# Antibody contacts on a polymerase beta nucleotidyltransferase domain

This site posed a problem of mixed chemistry: a helix with small and aliphatic side chains set among acidic ones, next to a lysine-rich N-terminal loop. A binder had to cover nonpolar surface without leaving the nearby charges and backbone groups short of partners. The target was a polymerase beta nucleotidyltransferase domain-containing protein from the Parcubacteria group, and the binder was an antibody Fv.

Target sequence: MKKPLIIAFGSQVSGIATPASDFDFGVLEKNPLSLADRVAISEHISKKLKLNEDKIDLVDLSSASPLLGFQVAKNGKLIDGERFDFIRFKVRAFKNYADTAKFRRLREKIMLKNHLSRRISVPRKNR

Starting Fv: VH: EVQLVQSGAEVKKPGSSVKVSCKASGGTFSFTAISWVRQAPGQGLEWMGAIFVAFDTTNYAQKFQGRVTITADESTSTAYMELSSLRSEDTAVYYCARRLMGRIHLDYWGQGTLVTVSS VL: NFMLTQPHSVSESPGKTVTISCTRSSGSIGSGYVQWYQQRPGSAPTTVIYEDNKRPSGVPDRFSGSIDSSSNSASLTISGLKTEDEADYYCQSLGTTGRTTIFGGGTKLTVL

Here is the predicted structure of the unmutated complex.
């Protein structure tokens, strides 16, 4: 990977509003993001896309859940970084989501059994 | 092994400009920020500004705003600092220093470049 | 922004312990992460403490860093002083917005 990846996702890409922020961006680099990195990247995105920094929300993709990684890979738009690295990220994110699918199905099956036997509505949790 | 090698010493007249280079080797240049820090004779360290290499984003200390320009060339792994409208009080050793993404501190420093401004 | 104030000089005998202070003029010392650099005469600085209290590989454990919220200061402590520790020491922190860097004025440590 030659440059950090910046990927737009969330409501500004999918059309689904979130209450957390106006503009969501996933960032992937070799190390977890430091405070100095977050400030510099927010400033860069603000200048590049003409957004107020206060409306920029950064998500560190190095620690993203399989579900979040999959959503960013499926619906995200590359803002910055190398296209080859973005494709590599997508492949890894799809594989990680697929590799954890059986655990999600088992969890859903257990939650359904518990709901039916207790007559208590328990929301299903996605990972 | 990470190294930062700076250009050689310079003697300048008041009112002129100087451009100091800092070539990085042994690391991934695009994943760094390069700071420029100067030290006048017998004085302390003074941060001038920095560039976040991957995004060409610069920040300058207010004291130098308008006189300093920091750039980077990814193809040569080299950062530059240009200081204009030189005065005798700009006589100093100029260091480049790198910050790796994921860190906050300056982990590697160049050898320093003496810039002497004399009439 | 703020200033980081260090004593101009400190001295102590070999084998003893010295503490160098770094006091922040406004805002919390804990918000900016404190680094400490050692500079020997004629040389570029090197890191001895980063992120308040962490040591880089190769730095002896007799170097330690700490934060004191009540005095709004950071401290570099060097125990078991050696003559090779004689140097200038600078504290450094991120500026209030995280975009800039602030250095302390520096402290000359004399051993003996």
């Amino acid at each position: 990977m030659k440059k950090p990846l910046i990927i737009a996702f969330g409501s500004q890409v999918s059309g689904i509003a979130t209450p957390a922020s106006d503009f969501d961006f996933g960032v992937l680099e070799k190390n977890p993001l430091s405070l100095a990195d977050r400030v510099a990247i927010s400033e860069h995105i603000s200048k590049k896309l003409k957004l107020n920094e206060d409306k920029i929300d950064l998500v560190d993709l190095s620690s993203a859940s399989p579900l979040l990684g999959f959503q960013v890979a499926k619906n995200g738009k590359l803002i910055d970084g190398e296209r080859f690295d973005f494709i590599r990220f997508k492949v890894r994110a799809f594989k990680n989501y697929a590799d954890t699918a059986k655990f999600r199905r088992l969890r859903e099956k257990i939650m359904l059994k518990n709901h039916l036997s207790r007559r208590i509505s328990v929301p299903r949790k996605n990972r | 092994e990470v190294q930062l090698v700076q250009s050689g010493a310079e003697v300048k007249k008041p009112g002129s400009s100087v451009k100091v280079s800092c070539k990085a080797s042994g690391g991934t240049f695009s994943f760094t920020a390069i700071s420029w820090v100067r030290q006048a004779p017998g004085q302390g360290l003074e941060w001038m500004g920095a560039i976040f290499v991957a995004f060409d984003t610069t920040n300058y200390a207010q004291k130098f705003q308008g006189r300093v320009t920091i750039t980077a060339d990814e193809s040569t792994s080299t950062a530059y600092m240009e200081l204009s409208s030189l005065r005798s009080e700009d006589t100093a050793v100029y260091y480049c220093a790198r910050r790796l993404m994921g860190r906050i501190h300056l982990d590697y420093w160049g050898q320093g470049t003496l810039v002497t401004v004399s009439s | 922004n703020f200033m980081l104030t260090q004593p101009h000089s400190v001295s102590e005998s070999p084998g003893k312990t010295v503490t160098i202070s770094c006091t922040r003029s406004s805002g919390s010392i804990g918000s900016g992460y404190v680094q400490w650099y050692q500079q020997r005469p004629g040389s570029a600085p090197t890191t001895v403490i980063y992120e308040d209290n962490k040591r880089p590989s190769g730095v002896p454990d007799r170097f330690s860093g700490s934060i004191d919220s009540s005095s709004n200061s950071a401290s570099l402590t060097i125990s078991g002083l050696k003559t090779e520790d004689e140097a200038d020491y600078y504290c450094q922190s991120l500026g209030t917005t995280g975009r800039t860097t602030i250095f302390g004025g520096g402290t000359k440590l004399t051993v003996l």

All structures and outcomes described here were computed, not measured. Residues are numbered sequentially along each chain, not by an antibody scheme. Binder residues are marked heavy or light, and the rest belong to the target. Each design made one substitution in the incumbent, the best design up to that point, and was compared with it.

## The helix face and its approach loop

Heavy N59S made predicted binding much weaker. In CDR-H2, heavy Asn59 had formed a hydrogen bond with Glu43 on the target helix, and with serine the model could not place the antibody reliably. Serine can also donate a hydrogen bond, but it may have been too short to reach the carboxylate.

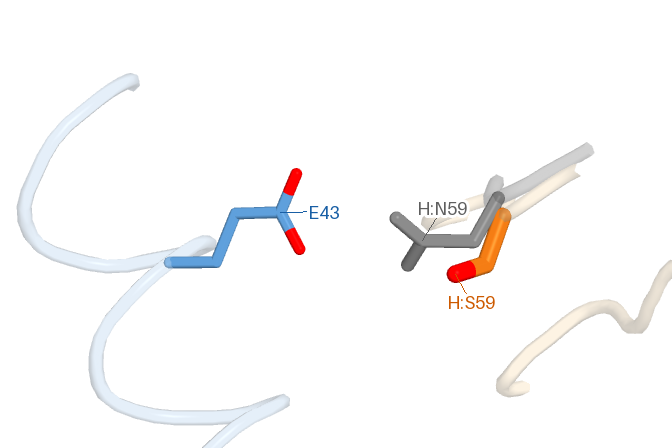
Heavy N59S is shown with the old side chain in gray, the new one in orange and target Glu43 in blue. Only one of the repeated predictions is pictured each time, with dashes for its possible hydrogen bonds; the description keeps to bonds found in a majority of the models.

With heavy R103Q, predicted affinity rose, and this design became the incumbent. Both arginine and glutamine at this CDR-H3 position hydrogen-bonded to target Ser34 through the backbone, so the contacts did not explain the gain. One possibility is that the arginine's charge brought a cost with no salt bridge to repay it.

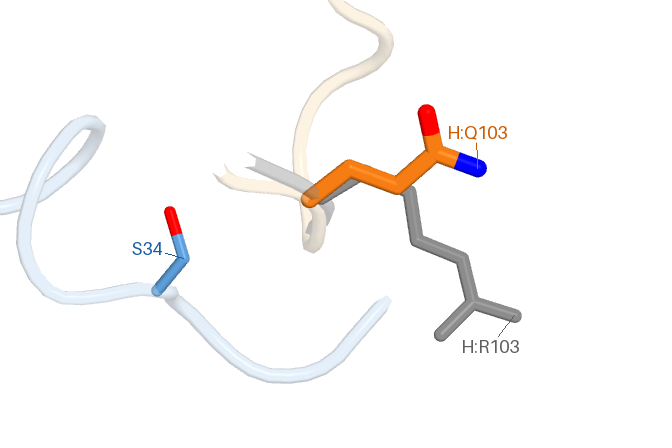
Heavy R103Q is shown beside target Ser34.

Next door, heavy G102S left the antibody far less likely to bind, by the model. Heavy Gly102 had made a backbone hydrogen bond to target Asp37, whereas the serine design had no dependable bound structure. Glycine permits close approach and unusual backbone angles, and either could have mattered here.

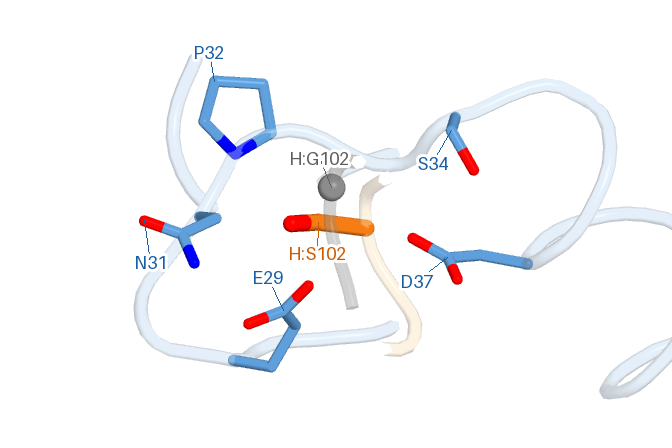
Heavy G102S is overlaid on the earlier design's pose, near target Asn31, Pro32, Ser34 and Asp37.

Heavy G102P was also predicted to impair binding severely. No convincing complex emerged to preserve the bond to Asp37. Proline adds bulk, restricts the backbone and lacks an amide hydrogen, all plausible liabilities where a loop binds through its main chain.

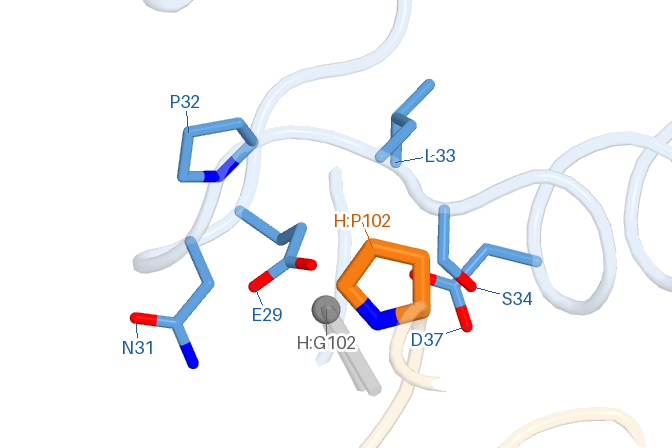
Heavy G102P is laid onto the earlier design's pose, with target Asn31, Pro32, Leu33 and Asp37 nearby.

Predicted affinity fell sharply with light R99Y. In CDR-L3, light Arg99 had rested against target Glu43 and formed salt bridges with Glu43 and Glu53. The tyrosine design could not be positioned with confidence, perhaps because a rigid, neutral ring was a poor substitute for a flexible cation beside these acids.

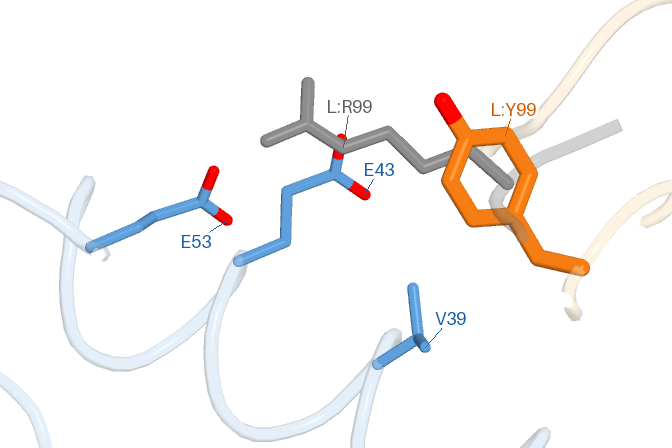
Light R99Y appears with target Val39, Glu43 and Glu53.

## The nonpolar patch and the start of the helix

For heavy F55L, predicted binding was far weaker. Heavy Phe55 in CDR-H2 had lain against target Pro4, Ile6, Ile41 and His44, spanning the N-terminal segment and the helix. Leucine left the binding arrangement uncertain, which suggested that this patch needed the reach or flat face of the ring as well as hydrophobicity.

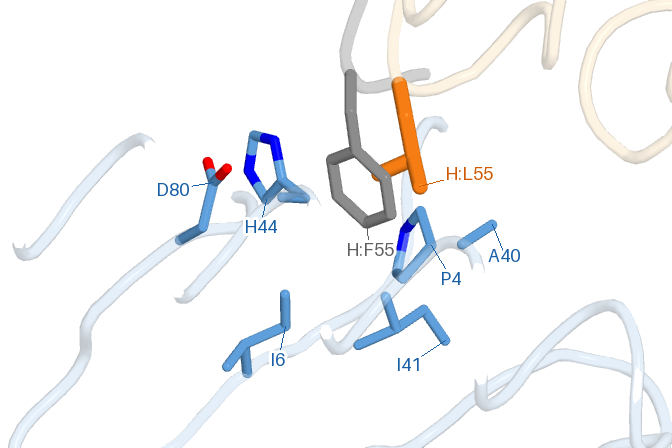
Heavy F55L is drawn among target Pro4, Ile6, Ile41, His44 and Asp80.

Heavy Q103L was predicted to improve binding and was carried forward. The backbone hydrogen bond to Ser34 persisted, while heavy Phe31 lost contact with target Lys30 and heavy Ala54 with target Pro4. These changes offered no clear cause. The progression from arginine through glutamine to leucine was consistent with a preference for lower polarity, although no new contact supported that reading.

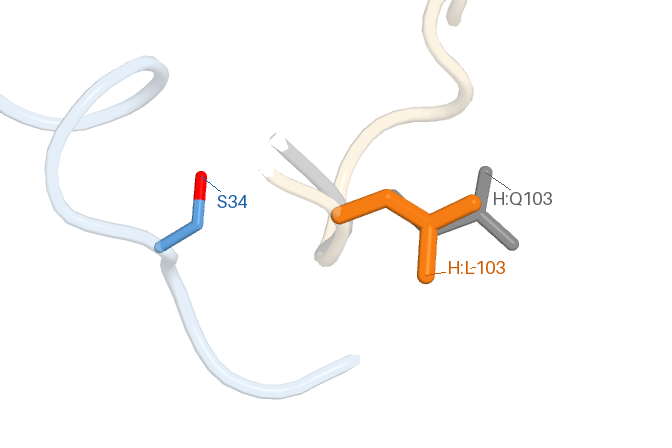
Heavy Q103L is shown next to target Ser34.

Light G98I caused a large fall in predicted affinity. Light Gly98 had only grazed target Val39, whereas isoleucine pressed against Leu35 and Val39. Light Arg99 also gained contact with Val39, but light Leu94 lost its contact with Leu35. The branched side chain may have displaced existing packing or strained CDR-L3, at a cost that the added nonpolar contact did not cover.

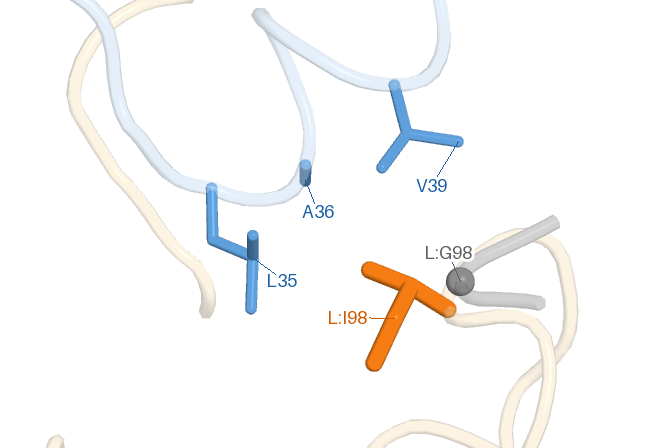
Light G98I is seen with target Leu35, Ala36 and Val39.

## The N-terminal segment and its surroundings

With heavy F31H, predicted binding was much stronger, and the design replaced the incumbent. In CDR-H1, heavy Phe31 had lain along target Met1, Lys2, Lys3 and Pro4. Histidine hydrogen-bonded to the backbone of Met1 and Lys2, stayed against Lys3, and both touched and hydrogen-bonded to Glu29. Its ring nitrogens probably satisfied polar groups that a phenyl ring could only cover. Nearby, heavy Ala54 regained Pro4, and heavy Phe55 exchanged contact with Ile41 for contact with Asp80.

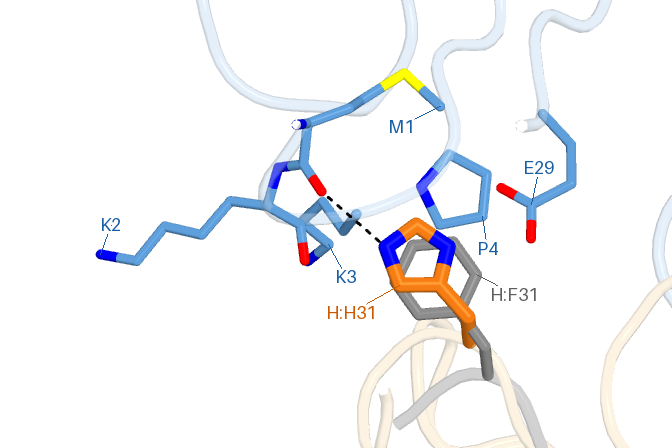
Heavy F31H is shown with target Met1, Lys2, Lys3, Pro4 and Glu29.

The heavy F55Q design was much less likely to bind, by the model. Glutamine touched Ile41 and His44 and made a backbone hydrogen bond with His44, but gave up the ring's contacts with Pro4, Ile6 and Asp80. Other residues shifted too: heavy Thr57 gained a hydrogen bond to the Ala40 backbone, while heavy Asn59 lost its bond to Glu43 and heavy Met101 left Pro4. Taken with the leucine result, this pointed to a need for the aromatic ring.

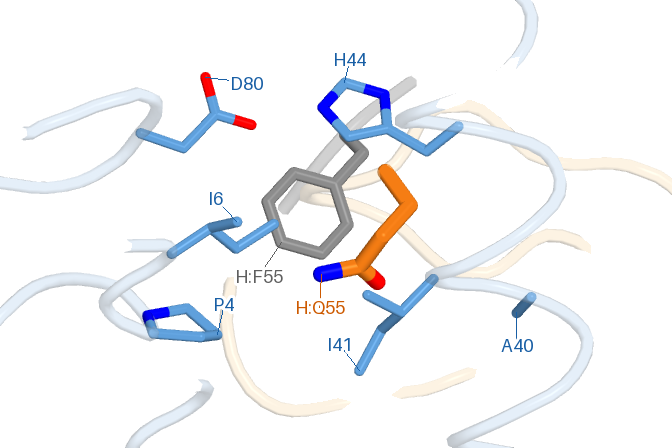
Heavy F55Q appears among target Pro4, Ile6, Ala40, Ile41, His44 and Asp80.

## Acidic residues on and around the helix

Light R99D lowered predicted affinity. The salt bridges to Glu43 and Glu53 disappeared, and aspartate made only a glancing contact with Ala40. Heavy Thr57 also left Glu43 and hydrogen-bonded to His44. Loss of the positive charge could account for both substitutions at this position, though the contacts did not explain why aspartate cost less than tyrosine had against an earlier incumbent.

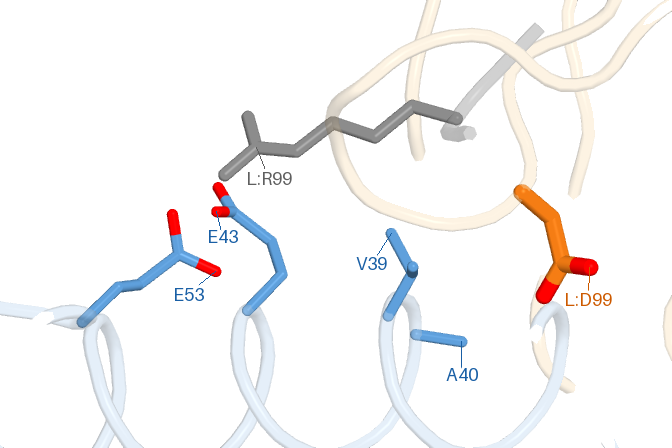
Light R99D is drawn with target Val39, Ala40, Glu43 and Glu53.

Heavy G102A was predicted to impair binding greatly. Alanine kept the backbone hydrogen bond to Asp37 and added contact with target Asn31, but neighboring heavy Met101 lost its own backbone bond to Asn31. Even a methyl group seemed enough to disturb the fit of CDR-H3.

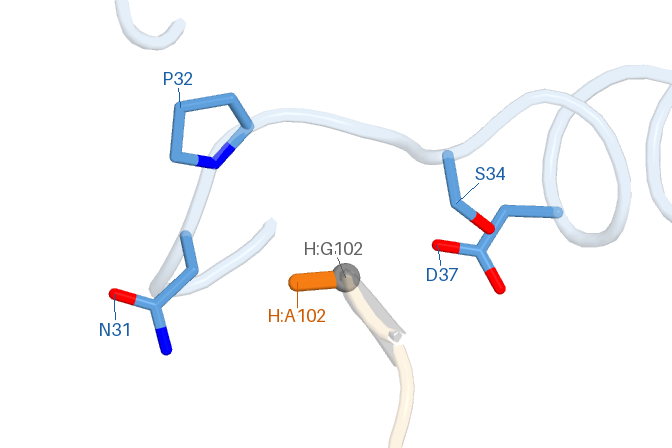
Heavy G102A is shown near target Asn31, Pro32, Ser34 and Asp37.

Predicted binding was likewise far weaker with heavy G102F. Where glycine had bonded to Asp37, the phenylalanine design yielded no trustworthy arrangement. Serine, proline, alanine and phenylalanine differ widely in chemistry, so their shared problem was probably having a side chain at all.

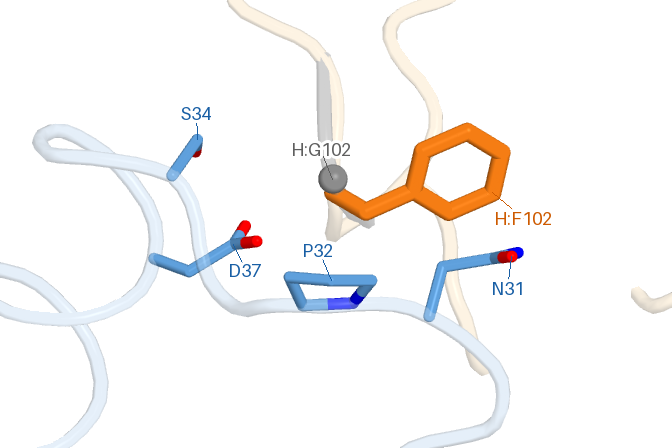
Heavy F102, from the G102F substitution, appears beside target Asn31, Pro32, Ser34 and Asp37.

Heavy T58I left predicted affinity essentially unchanged, and the incumbent was retained. Threonine and isoleucine each only brushed Glu43. This CDR-H2 side chain apparently lay too far from the target for its polarity to matter.

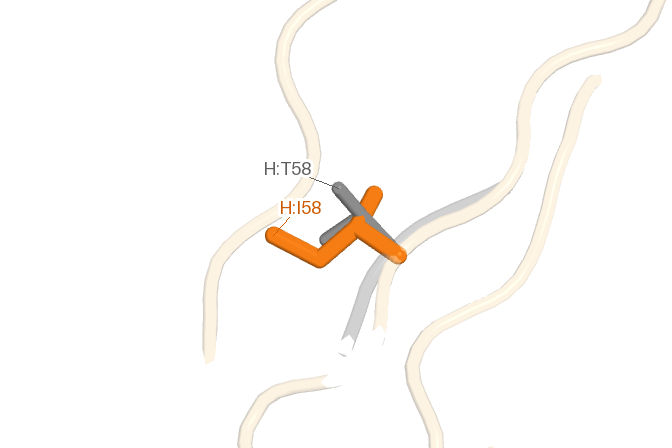
Heavy T58I is shown with no target residue close enough to draw.

With heavy A54E, predicted affinity dropped steeply. Heavy Ala54 had touched Pro4 and made a backbone hydrogen bond with Lys3. Glutamate kept the Pro4 contact, lost that bond and brought its negative charge close to target Glu29. Packing was also lost between heavy His31 and Glu29, heavy Phe55 and Asp80, and heavy Met101 and Pro4, although heavy Phe55 regained Ile41. Repulsion and added bulk probably unsettled this corner of the interface.

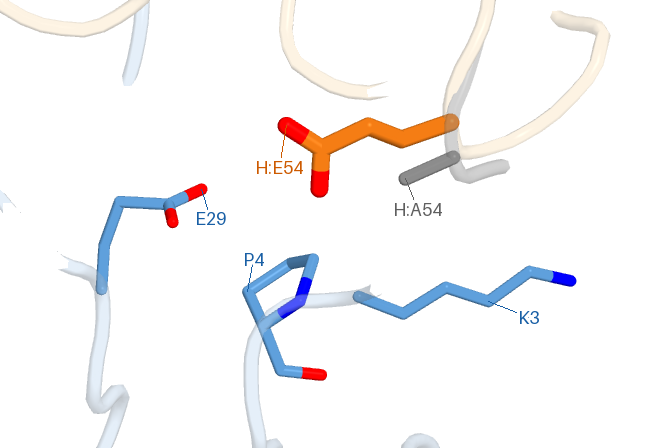
Heavy A54E is seen with target Lys3, Pro4 and Glu29.

Heavy R99W made binding far less likely, by the model. In CDR-H3, heavy Arg99 had sat against target Ala36 and formed a salt bridge with Asp37. The model reached no firm placement for the tryptophan design. An indole cannot replace that charge pairing, and its width may also have crowded the helix.

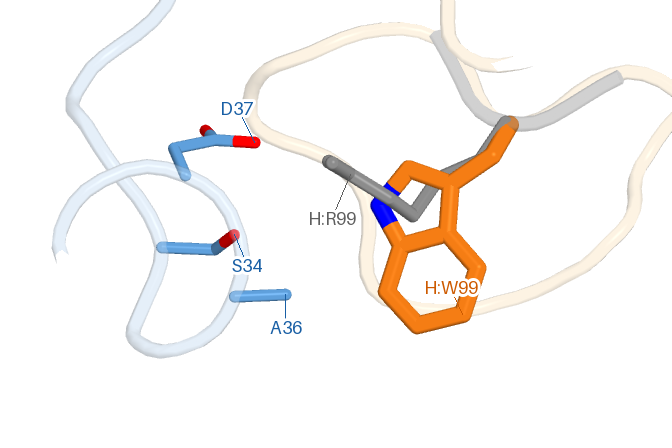
Heavy R99W is drawn beside target Ser34, Ala36 and Asp37.

## The whole interface

The best design overall carried heavy F31H and heavy R103L, the latter reached by way of glutamine. Its predicted binding was much stronger than that of the starting Fv, and its interface was modelled with confidence.

Final Fv: VH: EVQLVQSGAEVKKPGSSVKVSCKASGGTFSHTAISWVRQAPGQGLEWMGAIFVAFDTTNYAQKFQGRVTITADESTSTAYMELSSLRSEDTAVYYCARRLMGLIHLDYWGQGTLVTVSS VL: NFMLTQPHSVSESPGKTVTISCTRSSGSIGSGYVQWYQQRPGSAPTTVIYEDNKRPSGVPDRFSGSIDSSSNSASLTISGLKTEDEADYYCQSLGTTGRTTIFGGGTKLTVL

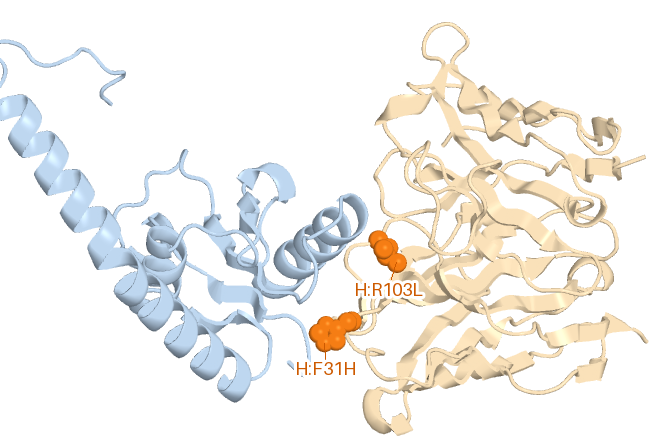
The final complex is shown with the target in pale blue, the binder in pale orange and the side chains changed by heavy F31H and R103L as orange spheres.

The predictions favored a binder that gave the target's acids suitable partners: heavy Arg99 for Asp37, light Arg99 for Glu43 and Glu53, and heavy Asn59 for Glu43. They favored a hydrogen-bonding ring, heavy His31, against the N-terminal backbone and Glu29, and a nonpolar aromatic ring, heavy Phe55, over Pro4, Ile6 and His44. CDR-H3 bound partly through its backbone and fared best with glycine at heavy 102 and leucine at heavy 103. Heavy Phe52, Thr57 and Met101 and light Tyr33 and Leu94 supplied further packing, but were not varied.

The predictions disfavored removing either of those arginines, shortening heavy Asn59, replacing the ring at heavy 55 or placing an acid at heavy 54 near Glu29. They also went against every side chain tried at heavy 102 and against branched bulk at light 98, even where the larger residue touched more of the target.